User: My target is a DUF6455 domain-containing protein from Rhodobacterales: MTVNQRFDHHAKLFATMADTLGVDLTEKMQRGEVDSEDLRMMVHKCTGCTNPCDCVGWLADNAEGAQVAPSYCRNGDELLSMKD

The starting nanobody is: QVQLQESGGGLVQAGGSLRLSCAASGGTSSITMMGWFRQAPGKEREFVAASEGILGLTYYADSVRGRFTISRDNAKNTVYLEMNSLKPEDTAVYYCAATIDLKARPNDPDDYAFWGQGTQVTVSS

How does it sit?

Model: Numbering each chain sequentially, CDR2 residues Ile54, Leu55, Leu57 and Tyr59 cover a helical surface including target Phe7, Phe14, Leu25, Met29 and Leu39. CDR3 lies along target residues between Met29 and Glu37. All structures and outcomes here are computed, not measured.

User: Would you expect leucine 55 to tryptophan with leucine 102 to glutamine to destabilise the complex?

Model: Yes, it is likely greatly destabilised. Leu55 nestles against target Ala11, Phe14, Ala15 and Leu39, and Leu102 against target Ser36 and Glu37. The variant has no reliable placement. Tryptophan may be too bulky, but either swap could be responsible.

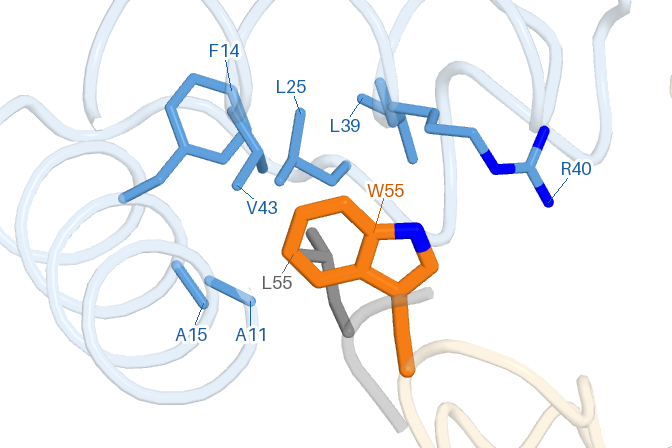
Leucine 55 to tryptophan near target Ala11, Phe14 and Leu39, with the old side chain gray, the new orange and target residues blue. The close-ups each come from a single predicted structure, whose polar contacts are dashed; only those that persist from model to model count as bonds in the text.

User: Could leucine 55 to arginine with threonine 58 to asparagine give a tighter hold?

Model: No, a far looser hold is predicted, with no convincing docking. Thr58 only grazes target Thr26, so I suspect the charge entering Leu55's hydrophobic site, though this trial cannot separate them.

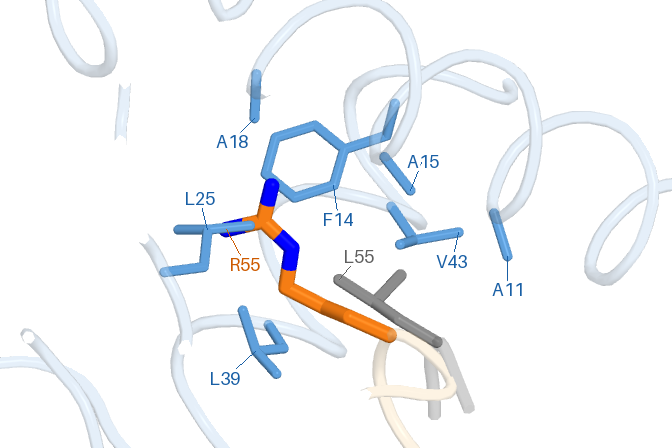
Leucine 55 to arginine, overlaid on the earlier pose, near target Phe14 and Leu39.

User: After leucine 57 to arginine and leucine 102 to glycine, how well does it bind?

Model: Probably far less well. Leu57 rests on target Leu25 and Thr26, while the variant's position is uncertain. Arginine may suit that patch poorly, and glycine may loosen CDR3.

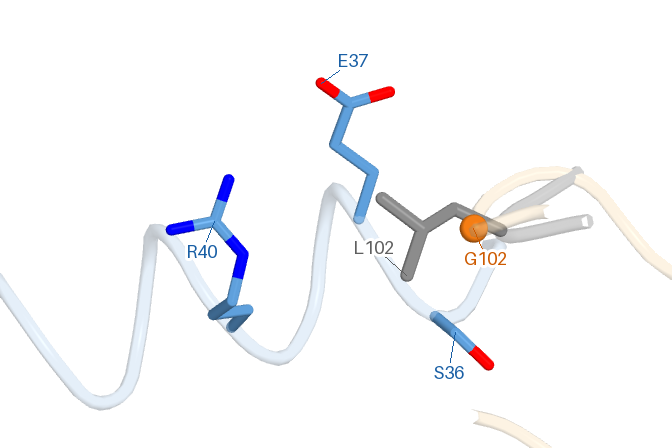
Leucine 102 to glycine near target Ser36 and Glu37.

User: I need to at least match the best design so far. Does leucine 57 to phenylalanine clear that bar?

Model: No, it likely falls short, and it cannot be placed confidently. Hydrophobicity alone seems insufficient beside target Leu25 and Thr26, where a rigid ring may fit less well than leucine.

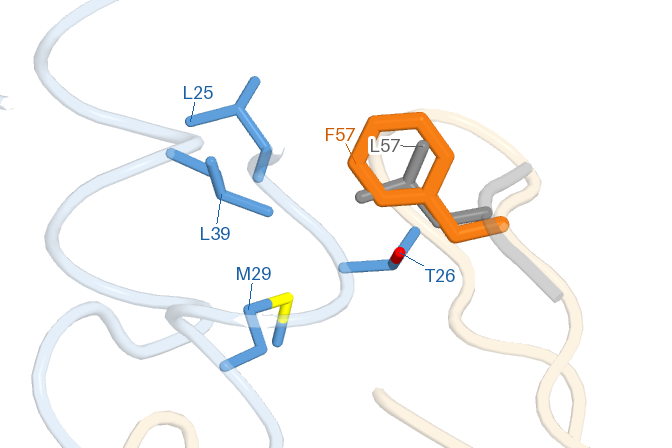
Leucine 57 to phenylalanine near target Leu25 and Thr26.

User: Is isoleucine 54 to leucine with leucine 57 to phenylalanine beneficial?

Model: No, it is predicted to be very detrimental, leaving no dependable pose. Ile54 contacts target Phe7, Leu39 and Arg40. The loss exceeds that from Phe57 alone, suggesting isoleucine's branching matters.

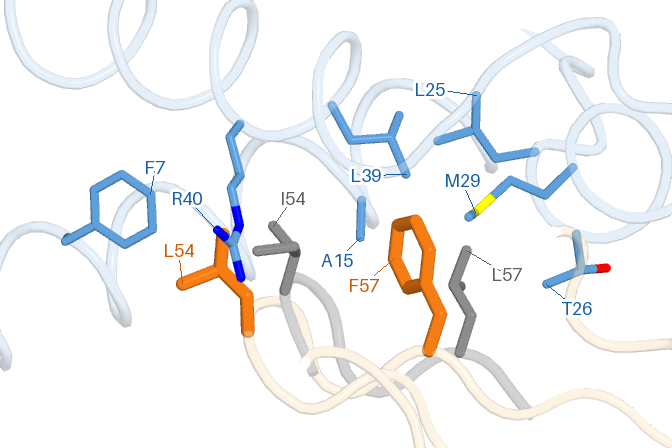
Isoleucine 54 to leucine and leucine 57 to phenylalanine near target Phe7, Leu25 and Leu39.

User: With isoleucine 54 to phenylalanine and asparagine 107 to tyrosine, would binding get stronger?

Model: No, it would likely weaken sharply. Neither Ile54's packing nor Asn107's contact with target Gln30 has a trustworthy counterpart in the variant. Either ring could crowd the interface.

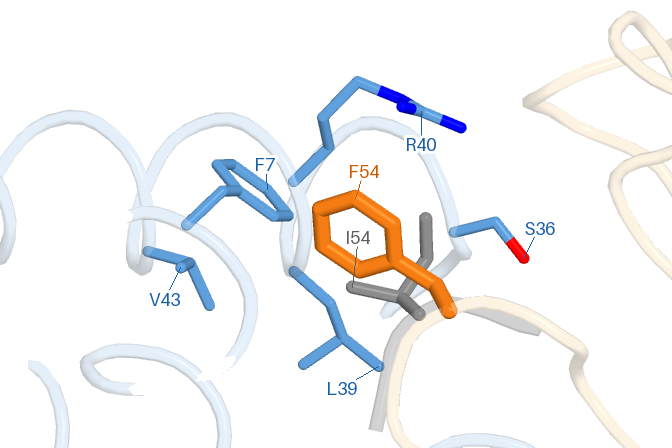
Isoleucine 54 to phenylalanine near target Phe7, Leu39 and Arg40.

User: Would leucine 102 to isoleucine with proline 106 to isoleucine destabilise the complex?

Model: Yes, it is likely destabilised. Ile102 keeps the backbone hydrogen bond to target Ser36 and adds one to Glu37. However, Ile106 retains only target Met29, losing Gln30, and binder Arg105 leaves target Gly32. Proline's rigidity may help shape this loop.

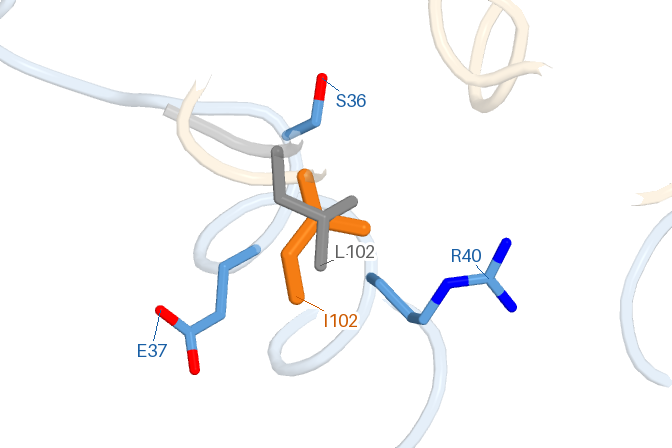
Leucine 102 to isoleucine near target Ser36 and Glu37.

User: Could asparagine 107 to glycine tighten the hold?

Model: No, the predicted hold stays similar, so the swap is not kept. Binder positions 106 and 107 lose target Gln30 and Arg105 loses target Gly32, while Leu102 gains target Arg40. The lost contacts seem dispensable or compensated.

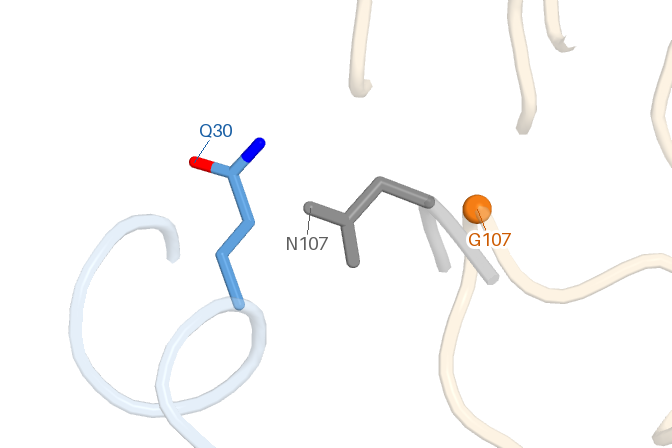
Asparagine 107 to glycine near target Gln30.

User: After glycine 53 to serine and threonine 58 to leucine, how well does it bind?

Model: Probably better, and both swaps carry forward. The contacts don't explain it: position 53 still has no steady partner, and 58 still just brushes target Thr26. Either swap might steady CDR2.

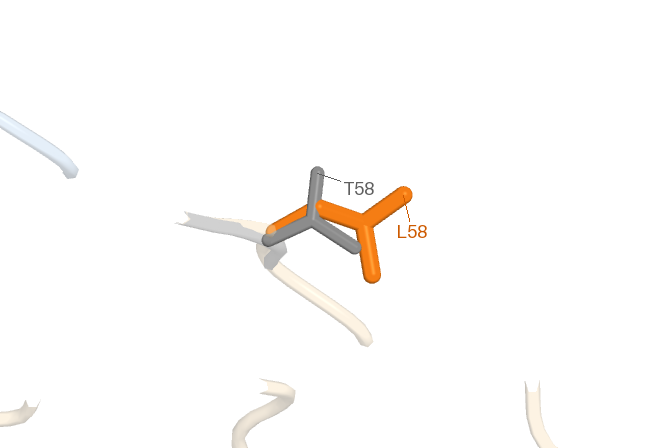
Threonine 58 to leucine, with no target residue close enough to draw.

User: Does adding glutamate 52 to valine and isoleucine 54 to tyrosine at least match that design?

Model: No, it likely falls far short, with no clear binding position. Glu52 only skims target Leu39, whereas Ile54 packs against it. Tyrosine may be oversized there, though valine could also contribute.

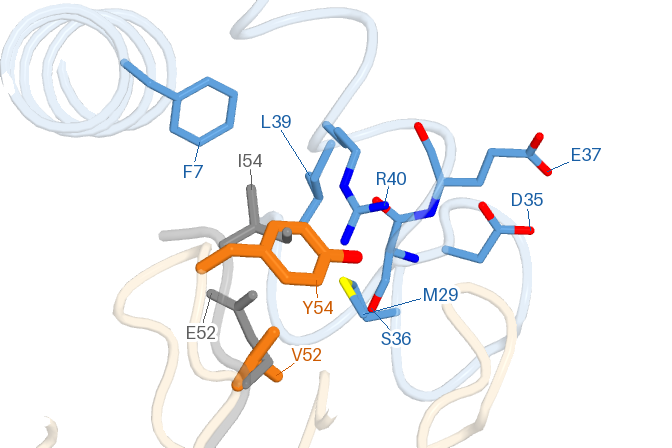
Glutamate 52 to valine and isoleucine 54 to tyrosine, overlaid on the earlier pose, near target Phe7 and Leu39.

User: Can leucine 102 to methionine be regarded as beneficial?

Model: No, it is likely inconsequential, so leucine stays. Methionine adds packing against target Arg40 but, of the backbone hydrogen bonds now made to target Ser36 and Glu37, keeps only the first. These changes may cancel.

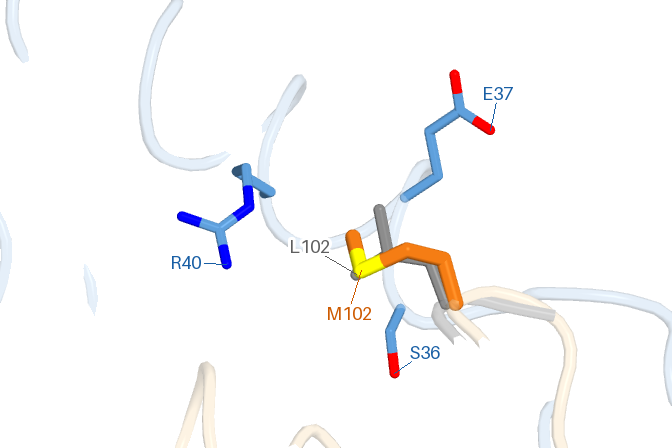
Leucine 102 to methionine near target Ser36, Glu37 and Arg40.

User: If the binder carried leucine 57 to glutamate, would binding strengthen?

Model: No, it is expected to weaken greatly. Packing against target Leu25 and Thr26 gives way to an uncertain pose, perhaps because partly burying a carboxylate is costly.

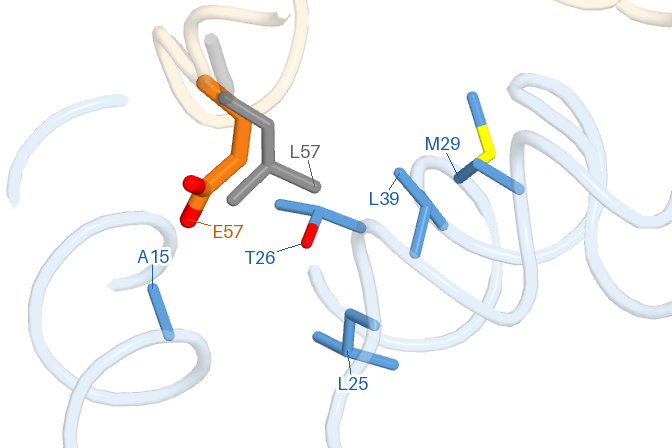
Leucine 57 to glutamate near target Leu25 and Thr26.

User: Would you expect lysine 103 to tryptophan to destabilise the complex?

Model: Yes, probably severely. Lys103 forms salt bridges with target Asp35 and Glu37. Neutral tryptophan cannot replace them, which may explain why the variant finds no convincing fit.

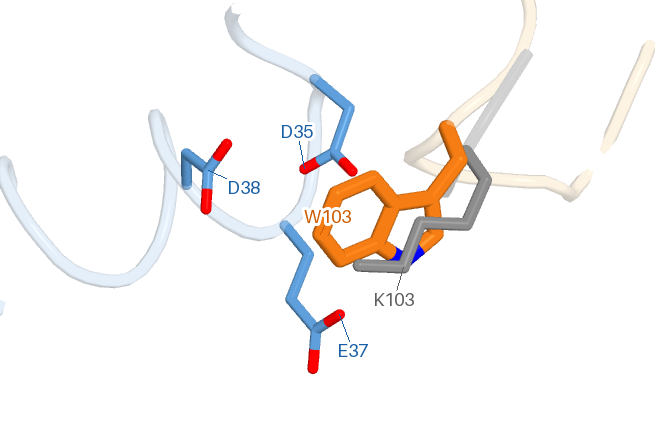
Lysine 103 to tryptophan, overlaid on the earlier pose, near target Asp35 and Glu37.

User: Could leucine 55 to isoleucine with leucine 57 to glutamate give a tighter hold?

Model: No, a looser hold is predicted. Ile55 keeps leucine's partners, but Glu57 scarcely reaches target Leu25 and Thr26. The loss is milder than with Glu57 alone, so isoleucine seems tolerable at 55, at least in this pairing.

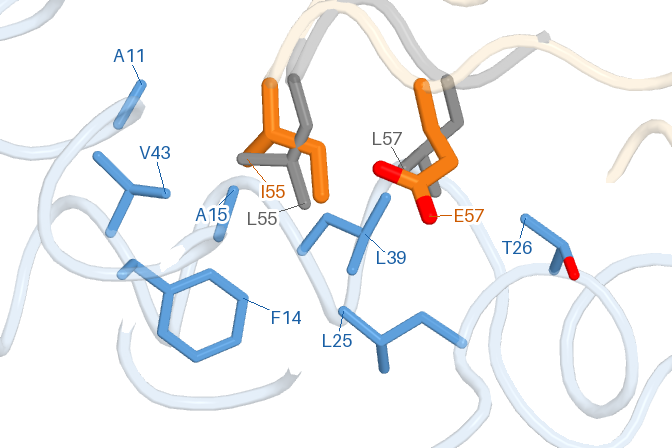
Leucine 55 to isoleucine and leucine 57 to glutamate near target Phe14, Leu25 and Thr26.

User: After tyrosine 59 to phenylalanine, how well does it bind?

Model: Probably far better, making this the best design so far. Both rings contact target Thr26, Met29 and Gln30, so the contacts alone don't explain the gain. Tyrosine's hydroxyl may sit awkwardly, shedding water without finding a partner.

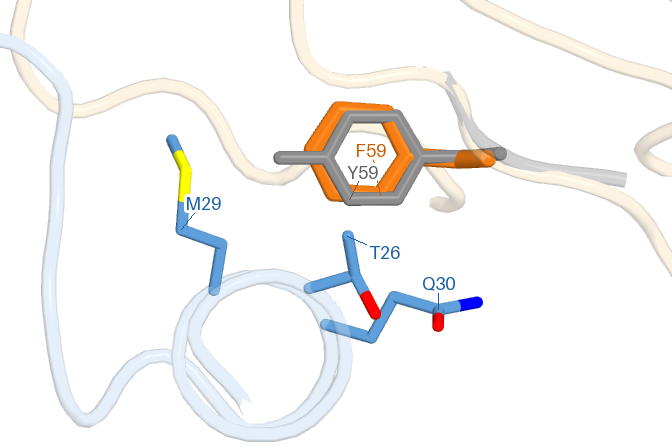
Tyrosine 59 to phenylalanine near target Thr26, Met29 and Gln30.

User: Does phenylalanine 59 to threonine clear that new bar?

Model: Yes, it likely matches it, though phenylalanine stays. Threonine keeps only target Gln30, while binder Ile54 gains target Ser36. The ring therefore seems optional, and tyrosine's problem may be how far out its hydroxyl reaches.

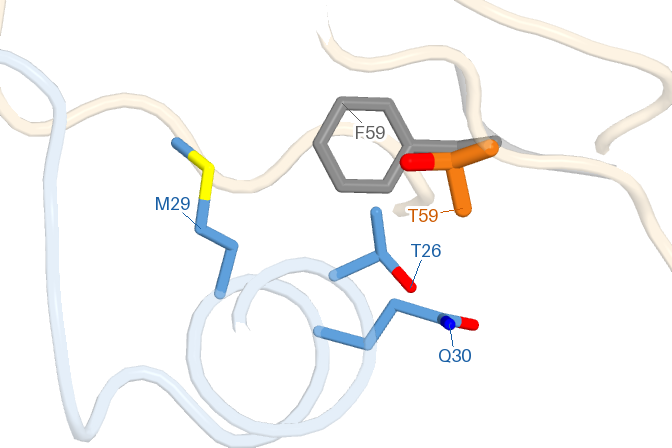
Phenylalanine 59 to threonine near target Thr26, Met29 and Gln30.

User: Is leucine 57 to phenylalanine with arginine 105 to leucine beneficial?

Model: No, it is predicted to be strongly detrimental. Phe57 touches target Leu25 and Leu39 as well as Thr26, leucine's only current partner. Leu105 loses arginine's hydrogen bond to the target Gln30 backbone and hardly meets Gly32. Both swaps may hurt, since Phe57 alone also fares poorly.

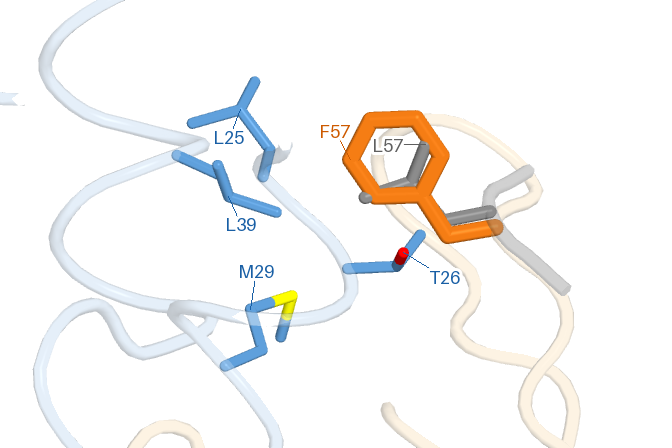
Leucine 57 to phenylalanine near target Leu25, Thr26 and Leu39.

User: Which design is best overall?

Model: The one combining glycine 53 to serine, threonine 58 to leucine and tyrosine 59 to phenylalanine. It has a confidently modelled interface and is predicted to bind far better than the start: QVQLQESGGGLVQAGGSLRLSCAASGGTSSITMMGWFRQAPGKEREFVAASESILGLLFYADSVRGRFTISRDNAKNTVYLEMNSLKPEDTAVYYCAATIDLKARPNDPDDYAFWGQGTQVTVSS

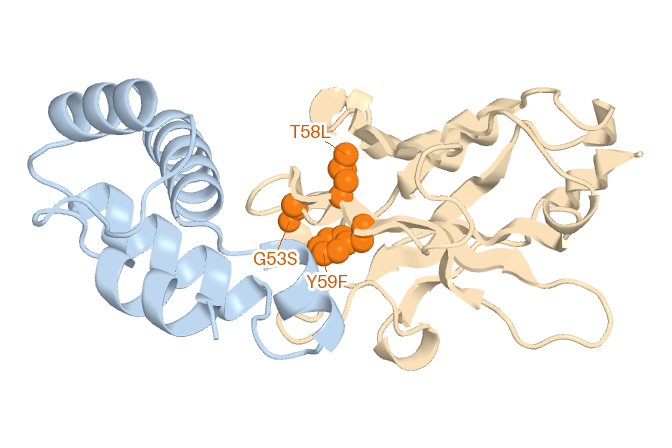
The final complex, target pale blue and binder pale orange, with changed side chains as orange spheres.

User: What does this target want from a binder?

Model: The predictions favor medium-sized aliphatic side chains in CDR2: Ile54 against target Phe7, Leu39 and Arg40, Leu55 against target Ala11, Phe14 and Leu39, and Leu57 against target Thr26. Position 59 prefers phenylalanine or threonine to tyrosine, and Ser53 and Leu58 help when introduced together.

In CDR3, they favor positive Lys103 pairing with target Asp35 and Glu37, and leucine or methionine at 102, with its backbone bonded to target Ser36. Arg105 and Pro106 look worth keeping, while position 107 tolerates glycine.

They argue against glutamate or phenylalanine at 57 and tryptophan at 103. On the weaker evidence of paired swaps, also avoid leucine or aromatic rings at 54, and bulk or charge at 55.